# Nanobody mutations at a Ruminobacter HPt domain

The target was a histidine-containing phosphotransfer (HPt) domain-containing protein from Ruminobacter. Its site was a mostly helical surface, with hydrophobic side chains lying among acidic and polar ones.

Target sequence: MLIDKKELMFFLGDLGPEVLPSLIDVYLSDSENTIQKITDAVASGDYVSLAREVHTLKGVGSTYGATRIRELAVELDGRFKKGEELSELKSEIMQLIEVIRATNVEMRQIQSDVLEGKPV

Starting nanobody (VHH) sequence: EVQVVESGGGLVQPGGSLRLSCAASGFTFSFSTSLVGWYRQAPGNQHERVAIIVKGNKKYYPDSVKGRFTISRDNAKNTGYLQMNSLKSEDTAVYYCATLELPPGFQFYIYWGQGTQVTVSS

Modelled complex:
């Protein structure tokens, strides 16, 4: 499970699940932009931009319940702070991108369930 | 500072109508990409959702108000509206406007107004 639905619904509070389709649209757009920025930063060797994007992803877990993204981002952020070389981090960065994509699949399913009136 | 202020509540007889307004100000991002919702709370009850309008003008209502309440918004005025027709004593509650601001960067913010009293008295 890549999304902790209890954390997500706790943050929404009294708004309820009907807001989720709009919220998920924005999440998916942000996620595609982040994947592109990470991809470009790796290709150009832009360590600073890469570290910034990974640092931002640490907050996604708490806000959206994206627990696996948070775990990987926290680990990678720590390795950036130690100054590890980009060449040593590439496999973990690719894993992060794949987890972001897998999380997007789960988000699209949640959106579909809400639009069909199914429980979250 | 984002502020959400409801107005238009009052005392009305059963079968009457009221129009509530939800004026929003101080948004960092566009009101047109936000969500507007109306919720109500009677004493001793939890919040009940009564209307939501999302991007693309899609609207949602529970069965308790469907056909009687209409949500709308005017994005140029940063204002949401709730038209309440055929009011019943059961509609008596404090009505709250909520807005959901969706900035880029995996963030969202929820703003609640202070509420406006609607009393339907026979």
């Amino acid at each position: 499970m890549l999304i902790d639905k209890k954390e997500l619904m706790f943050f929404l509070g009294d708004l309820g699940p009907e807001v989720l389709p709009s919220l998920i649209d924005v999440y998916l757009s942000d996620s595609e932009n982040t994947i592109q920025k990470i991809t470009d930063a790796v290709a150009s060797g832009d360590y600073v931009s890469l570290a910034r994007e990974v640092h931002t992803l640490k907050g996604v877990g708490s806000t959206y319940g994206a627990t696996r993204i948070r775990e990987l981002a926290v680990e990678l952020d720590g390795r950036f702070k130690k100054g590890e070389e980009l060449s040593e981090l590439k496999s973990e960065i690719m894993q992060l991108i794949e987890v972001i994509r897998a999380t997007n699949v789960e988000m699209r399913q949640i959106q579909s369930d809400v639009l069909e009136g199914k429980p979250v | 500072e984002v502020q959400v202020v409801e107005s238009g509540g009052g005392l009305v007889q059963p079968g009457g109508s009221l129009r509530l307004s939800c004026a929003a100000s101080g948004f960092t991002f566009s009101f047109s990409t936000s969500l507007v919702g109306w919720y109500r709370q009677a004493p001793g009850n939890q919040h009940e959702r009564v209307a939501i309008i999302v991007k693309g003008n899609k609207k949602y209502y529970p069965d308790s108000v469907k056909g009687r309440f209409t949500i709308s918004r005017d994005n140029a005025k940063n204002t949401g509206y709730l038209q309440m027709n055929s009011l019943k004593s059961e509609d008596t509650a404090v009505y709250y406007c909520a807005t959901l601001e969706l900035p880029p960067g995996f963030q969202f913010y929820i703003y609640w107004g202070q509420g406006t009293q609607v009393t339907v008295s026979s």

Initially, the binder's CDR3 loop spanned the site from target Leu12 and Leu15 to Tyr27 and Val60, while its framework met target Asp14, Leu15 and Glu18. Numbering is sequential along each chain, and residues belong to the binder unless labelled as the target's.

Each step mutated the best design so far, called the parent sequence. All structures and binding effects were computed, and none was tested experimentally.

## p.Ala98Tyr/p.Pro103Glu/p.Phe108Trp

Binding was modelled for these CDR3 mutations, which hurt it. Phe108 had rested against target Leu12, Leu23, Thr63 and Tyr64. The bulkier tryptophan kept only target Leu23 and moved to target Phe11 and Leu15, suggesting a poorer fit. Tyr98 also reached target Leu15, while framework Tyr39 lost its packing there. Position 103 stayed peripheral.

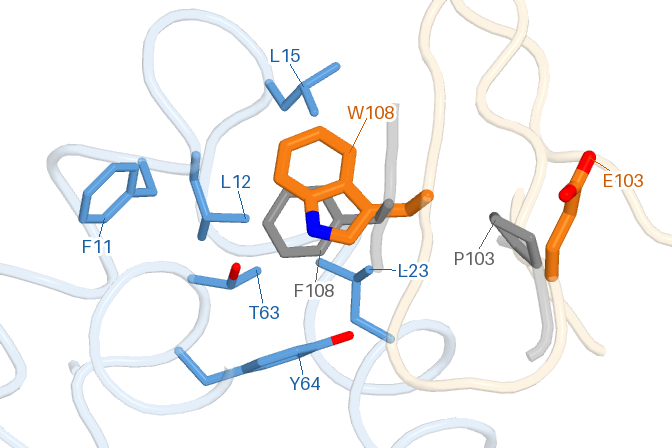
Mutations p.Phe108Trp/p.Pro103Glu, with old side chains gray, new ones orange, and target residues including Phe11, Leu23 and Tyr64 blue. Each close-up shows one of several predicted models, with close polar atoms joined by dashes; a bond that most other predictions lack is treated as absent in the text.

## p.Ile52Tyr/p.Pro104Tyr

This pair was a large predicted loss for binding. Ile52 in CDR2 had only grazed target Leu15, Glu18 and Val19, and Pro104 in CDR3 had brushed target Asp30. The variant could not be placed reliably, so crowding by tyrosine or loss of proline's rigidity remained conjectures.

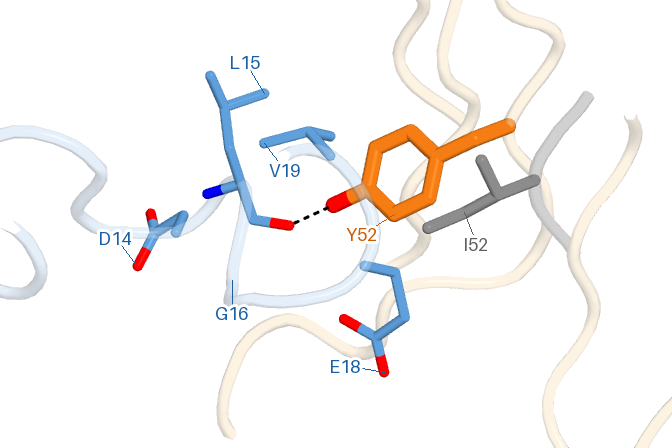
Mutation p.Ile52Tyr with target Leu15, Glu18 and Val19.

## p.Leu102Phe/p.Phe106Leu

This CDR3 mutant looked like an improvement in the predictions and became the parent sequence. Phe102 retained target Leu23 and Val26 but released target Ser22. Leu106 stayed among target Tyr27, Asp30, Ser31, Leu57 and Val60, giving up target Thr34. Backbone hydrogen bonds from positions 105 and 106 to target Asp30 disappeared. Better shape matching may have outweighed these losses, but the contacts did not explain the gain.

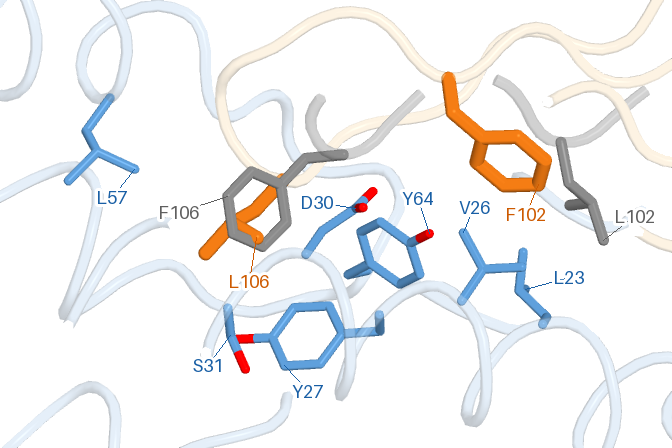
Mutations p.Phe106Leu/p.Leu102Phe with target Leu23, Val26, Tyr27 and Leu57.

## p.Asn57Asp/p.Leu100Val/p.Gln107Lys

When these mutations entered the parent sequence, predicted binding improved, and all three were carried forward. In CDR3, the shorter Val100 loosened its contact with target Leu15, and Lys107, like glutamine, skimmed target Gly59, Thr63 and Tyr64. Position 57 in CDR2 had no lasting contact in either form. No new interaction accounted for the improvement.

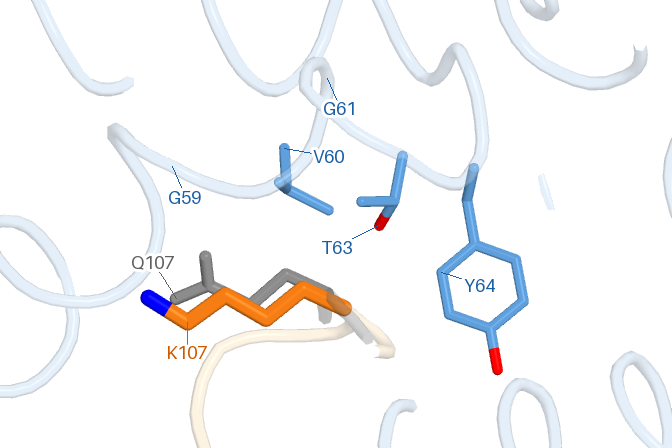
Mutation p.Gln107Lys with target Gly59, Thr63 and Tyr64.

## p.Phe102Met/p.Leu106Val/p.Phe108Pro

With these mutations in place, computed binding was far weaker than for the parent sequence, and no dependable pose emerged. Three hydrophobic CDR3 contacts changed together. Phe108 had touched target Leu8, Phe11, Leu12, Leu23, Thr63 and Tyr64, with a backbone hydrogen bond to that threonine. Proline, lacking both an aromatic ring and a backbone NH, was plausibly a poor substitute.

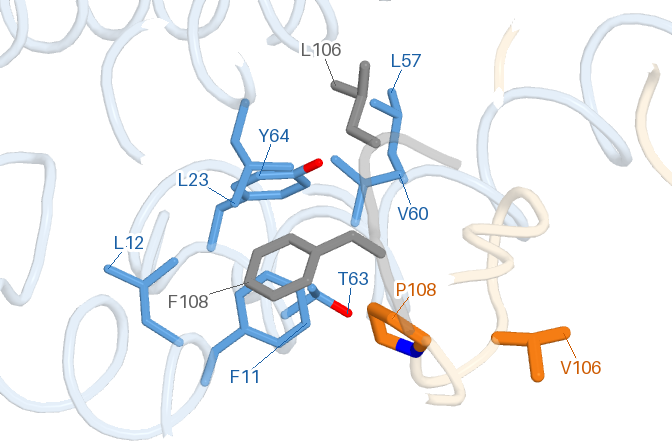
Mutations p.Phe108Pro/p.Leu106Val with target Phe11, Leu57, Thr63 and Tyr64.

## p.Val100Leu/p.Phe102Leu/p.Leu106Phe

For this variant, which restored three starting residues, expected binding was far weaker than the parent sequence's. Phe106 reached more of the target and regained its backbone hydrogen bond to target Asp30. However, Leu102 lost target Leu23, Leu100 made no stable contact, and Phe108 lost target Leu8 and its bond to target Thr63. Extra contact at 106 may have come at its neighbours' expense.

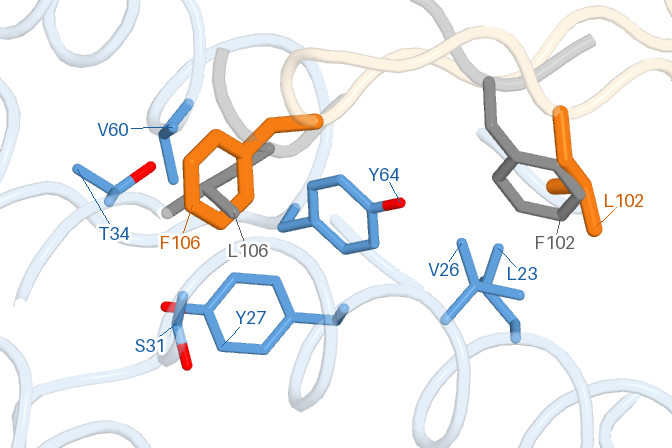
Mutations p.Leu106Phe/p.Phe102Leu with target Leu23, Val26, Tyr27 and Thr34.

## p.Pro104Tyr/p.Leu106Trp

Binding was computed for this pair, which hurt it badly. Trp106 added hydrogen bonds to target Asp30, Thr34 and Tyr64, while Tyr104 found no steady partner. Phe108 again lost target Leu8 and its bond to target Thr63. A large ring at 106, removal of the proline, or both may have distorted the loop.

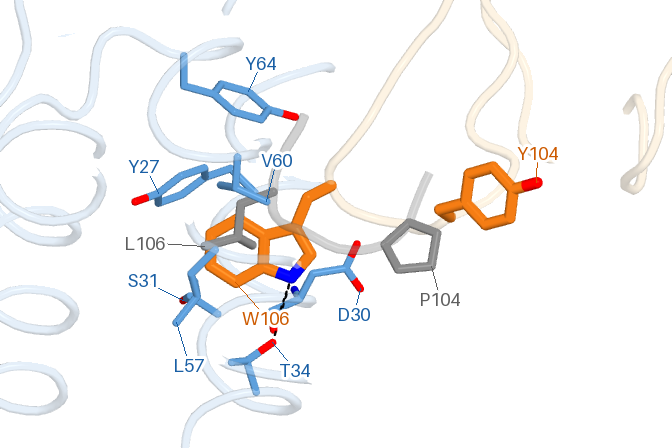
Mutations p.Leu106Trp/p.Pro104Tyr with target Asp30, Thr34 and Tyr64.

## p.Val54Thr/p.Val100Leu/p.Phe108Leu

This combination was a heavy loss for modelled binding and gave no trustworthy pose. Val54 in CDR2 and Val100 had made only glancing contacts, whereas Phe108 had been broadly engaged. Removing its ring was the likeliest cause, although the step did not isolate it.

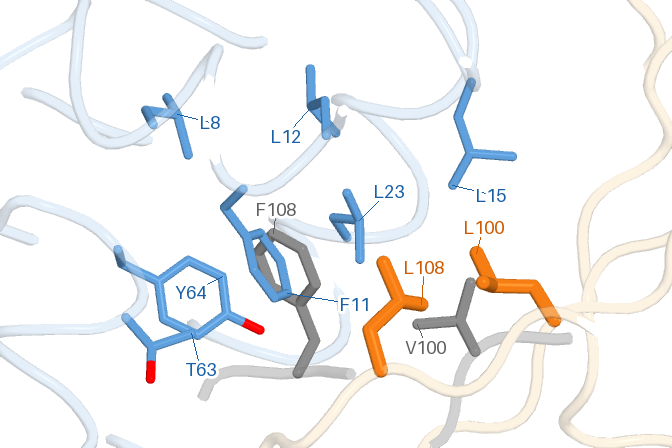
Mutations p.Phe108Leu/p.Val100Leu with target Leu8, Phe11, Leu15 and Tyr64.

## p.Leu35Phe/p.Gly105Ala/p.Ile110Leu

In the predictions, this mutant looked like a major setback. Ile110 had lain against target Leu12 and Leu15, while Gly105 and CDR1 residue Leu35 had scarcely met the target. Alanine restricts backbone turns that glycine allows, and leucine branches differently from isoleucine, but without a reliable pose no mutation could be singled out.

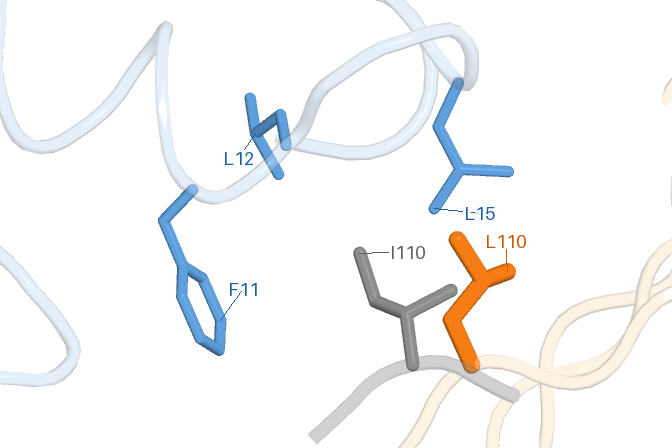
Mutation p.Ile110Leu with target Phe11, Leu12 and Leu15.

## p.Leu106Phe/p.Lys107Arg/p.Phe108Leu

Introducing these mutations into the parent sequence weakened predicted binding. Phe106 added target Thr34 and Tyr64, but Leu108 held only target Phe11 and Leu23. Arg107 had no persistent contact, and Ile110 lost target Leu12. Although hydrophobic, leucine apparently could not span the surface that the ring at 108 had covered.

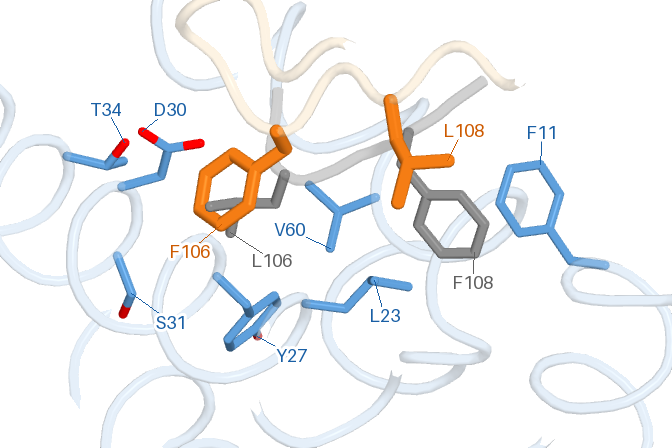
Mutations p.Leu106Phe/p.Phe108Leu with target Phe11, Leu23, Tyr27 and Thr34.

## p.Leu106Asp/p.Lys107Arg/p.Phe108Thr

With this set in place, modelled binding fell far below that of the parent sequence, and the binder's placement was uncertain. Aspartate put a negative charge where leucine had met target Leu57, Val60 and the acidic Asp30, while threonine removed the ring at 108. Both probably suited these largely nonpolar surroundings poorly.

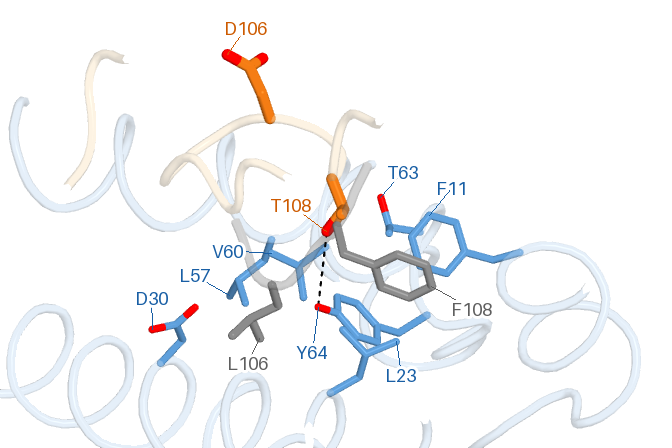
Mutations p.Phe108Thr/p.Leu106Asp with target Phe11, Asp30, Leu57 and Tyr64.

## p.Leu106Phe/p.Lys107Arg/p.Ile110Thr

This variant was expected to bind more weakly than the parent sequence. The pose shifted, and Phe106 formed backbone hydrogen bonds to target Asp30 and Tyr64. The smaller, polar Thr110 kept target Leu15 but lost target Leu12, and Arg107 went unengaged. Phe108 lost target Leu8 and its bond to target Thr63, as it had before alongside an aromatic substitution at 106.

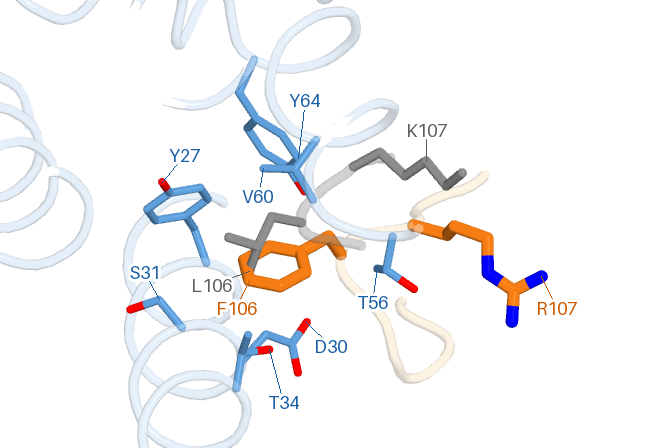
Mutations p.Leu106Phe/p.Lys107Arg with target Tyr27, Asp30 and Tyr64.

## p.Leu35Val/p.Lys107Asn

When binding was modelled for this pair, it suffered greatly. Asn107 gained a hydrogen bond to target Thr63, and Val35 only brushed target Leu23 and Val26. Framework Arg49 still touched target Glu18 but lost their salt bridge, and Phe108 lost target Phe11. These indirect losses may have outweighed the new bond.

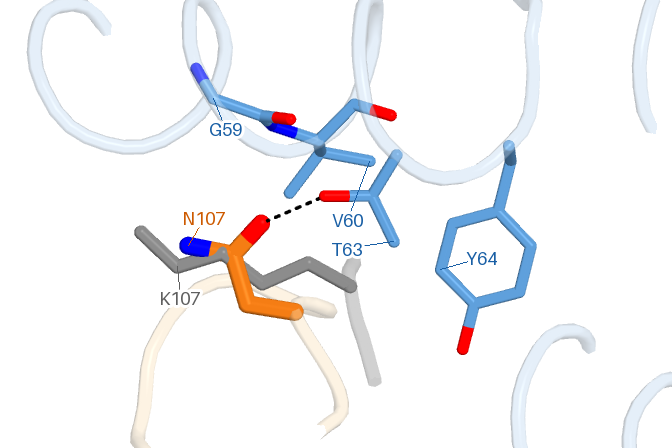
Mutation p.Lys107Asn with target Val60, Thr63 and Tyr64.

## p.Phe29Thr/p.Ser34Ala/p.Leu35Phe

These CDR1 mutations were a predicted gain for binding and joined the parent sequence. Where leucine had hardly reached target Ser22 and Leu23, Phe35 lay along target Val19, Ser22, Leu23 and Val26, although Ile52 lost target Val19. Positions 29 and 34 had no steady contact before or after. The ring's coverage of the helix was a plausible explanation, but it was never tested alone and had also appeared in an unfavourable combination.

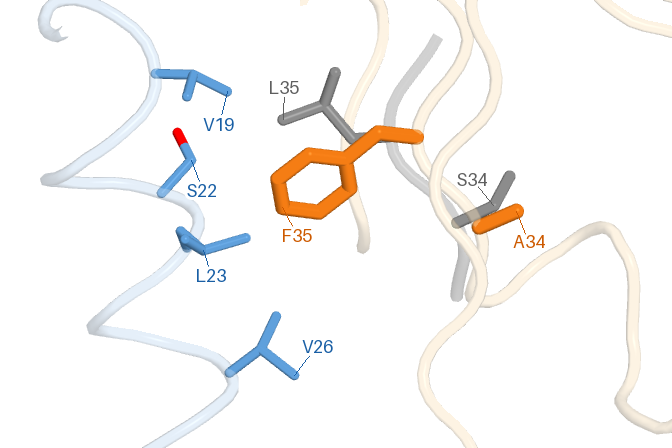
Mutations p.Leu35Phe/p.Ser34Ala with target Val19, Ser22, Leu23 and Val26.

## p.Phe35Asp/p.Tyr109Ile/p.Ile110Tyr

This mutant looked far worse in the calculations and had no well-defined pose. Aspartate replaced a ring facing target Val19, Leu23 and Val26, where burying a charge would probably be costly. Tyr110 may also have crowded target Leu12 and Leu15, whereas Tyr109 had only grazed target Val60.

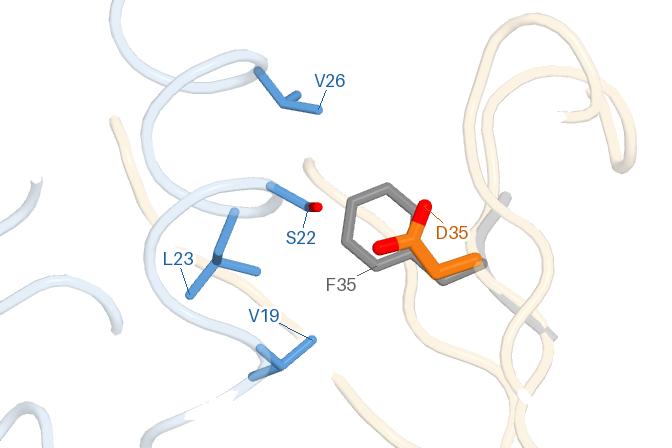
Mutation p.Phe35Asp, laid onto the parent sequence's pose, with target Val19, Ser22, Leu23 and Val26.

## p.Phe102Trp/p.Lys107Leu/p.Phe108Ser

Once these mutations were introduced, predicted binding weakened sharply, and the binder adopted a different pose. Ser108 held none of phenylalanine's contacts, Trp102 exchanged target Val26 for target Val19, and Leu107 hovered near target Asp30, Leu57 and Val60. Losing the aromatic anchor at 108 may have let the binder reorient.

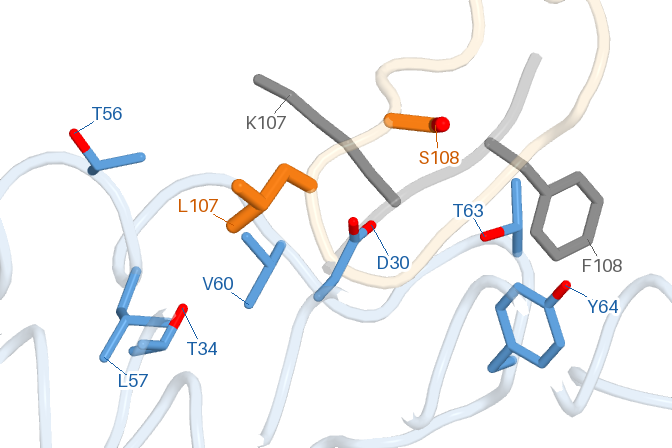
Mutations p.Phe108Ser/p.Lys107Leu with target Asp30, Val60, Thr63 and Tyr64.

## p.Phe35Thr/p.Tyr60His/p.Ala98Gln

With these mutations present, computed binding was much weaker than for the parent sequence. In a shifted pose, Thr35 retained only target Val19, His60 in CDR2 met target Glu18, and Gln98 remained marginal. Tyr39 lost both its packing and its hydrogen bond with target Leu15. A new salt bridge from Lys55 to target Asp25 apparently did not compensate.

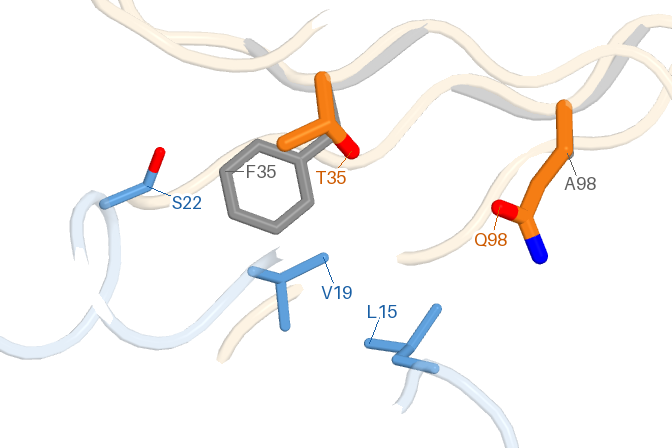
Mutations p.Phe35Thr/p.Ala98Gln, with the old binder laid onto the new pose, beside target Leu15, Val19 and Ser22.

## Accumulated mutations and target preferences

The best design carried p.Phe29Thr/p.Ser34Ala/p.Leu35Phe/p.Asn57Asp/p.Leu100Val/p.Leu102Phe/p.Phe106Leu/p.Gln107Lys. It was predicted to bind far better than the starting nanobody, with a confidently modelled interface.

Final sequence: EVQVVESGGGLVQPGGSLRLSCAASGFTTSFSTAFVGWYRQAPGNQHERVAIIVKGDKKYYPDSVKGRFTISRDNAKNTGYLQMNSLKSEDTAVYYCATVEFPPGLKFYIYWGQGTQVTVSS

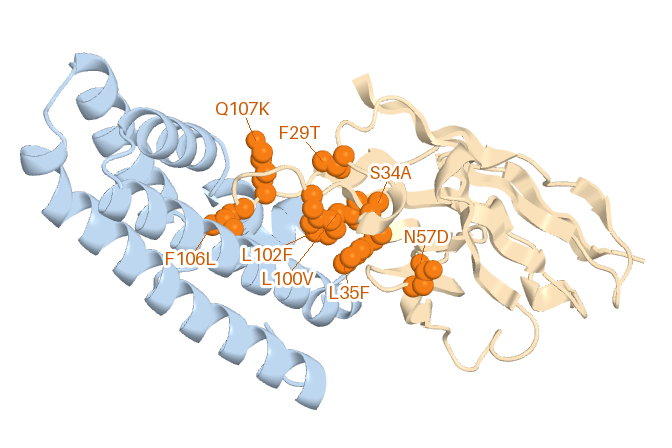
The final complex, with the target pale blue, the binder pale orange, and side chains differing from the start as orange spheres.

The predictions favoured well-fitted hydrophobic side chains, although every step combined mutations, so individual preferences remained inferences. Phenylalanines at 35 and 102 covered the helix around target Leu23 and Val26. Leucine at 106 sat by target Tyr27 and Leu57, and isoleucine at 110 covered target Leu12 and Leu15. Phe108 bridged target Leu8, Phe11, Leu23, Thr63 and Tyr64, and every variant replacing it fared worse.

The favoured framework kept His47 and Trp112 against the target's Asp14–Leu15 loop, Tyr39 hydrogen-bonded to the backbone of target Leu15, and Arg49 paired with target Glu18.

The predictions disfavoured combinations that put small or polar residues at 35 or 108, placed a charge or aromatic ring at 106, or replaced Pro104 or Ile110. Extra hydrogen bonds did not rescue variants that disturbed the hydrophobic packing.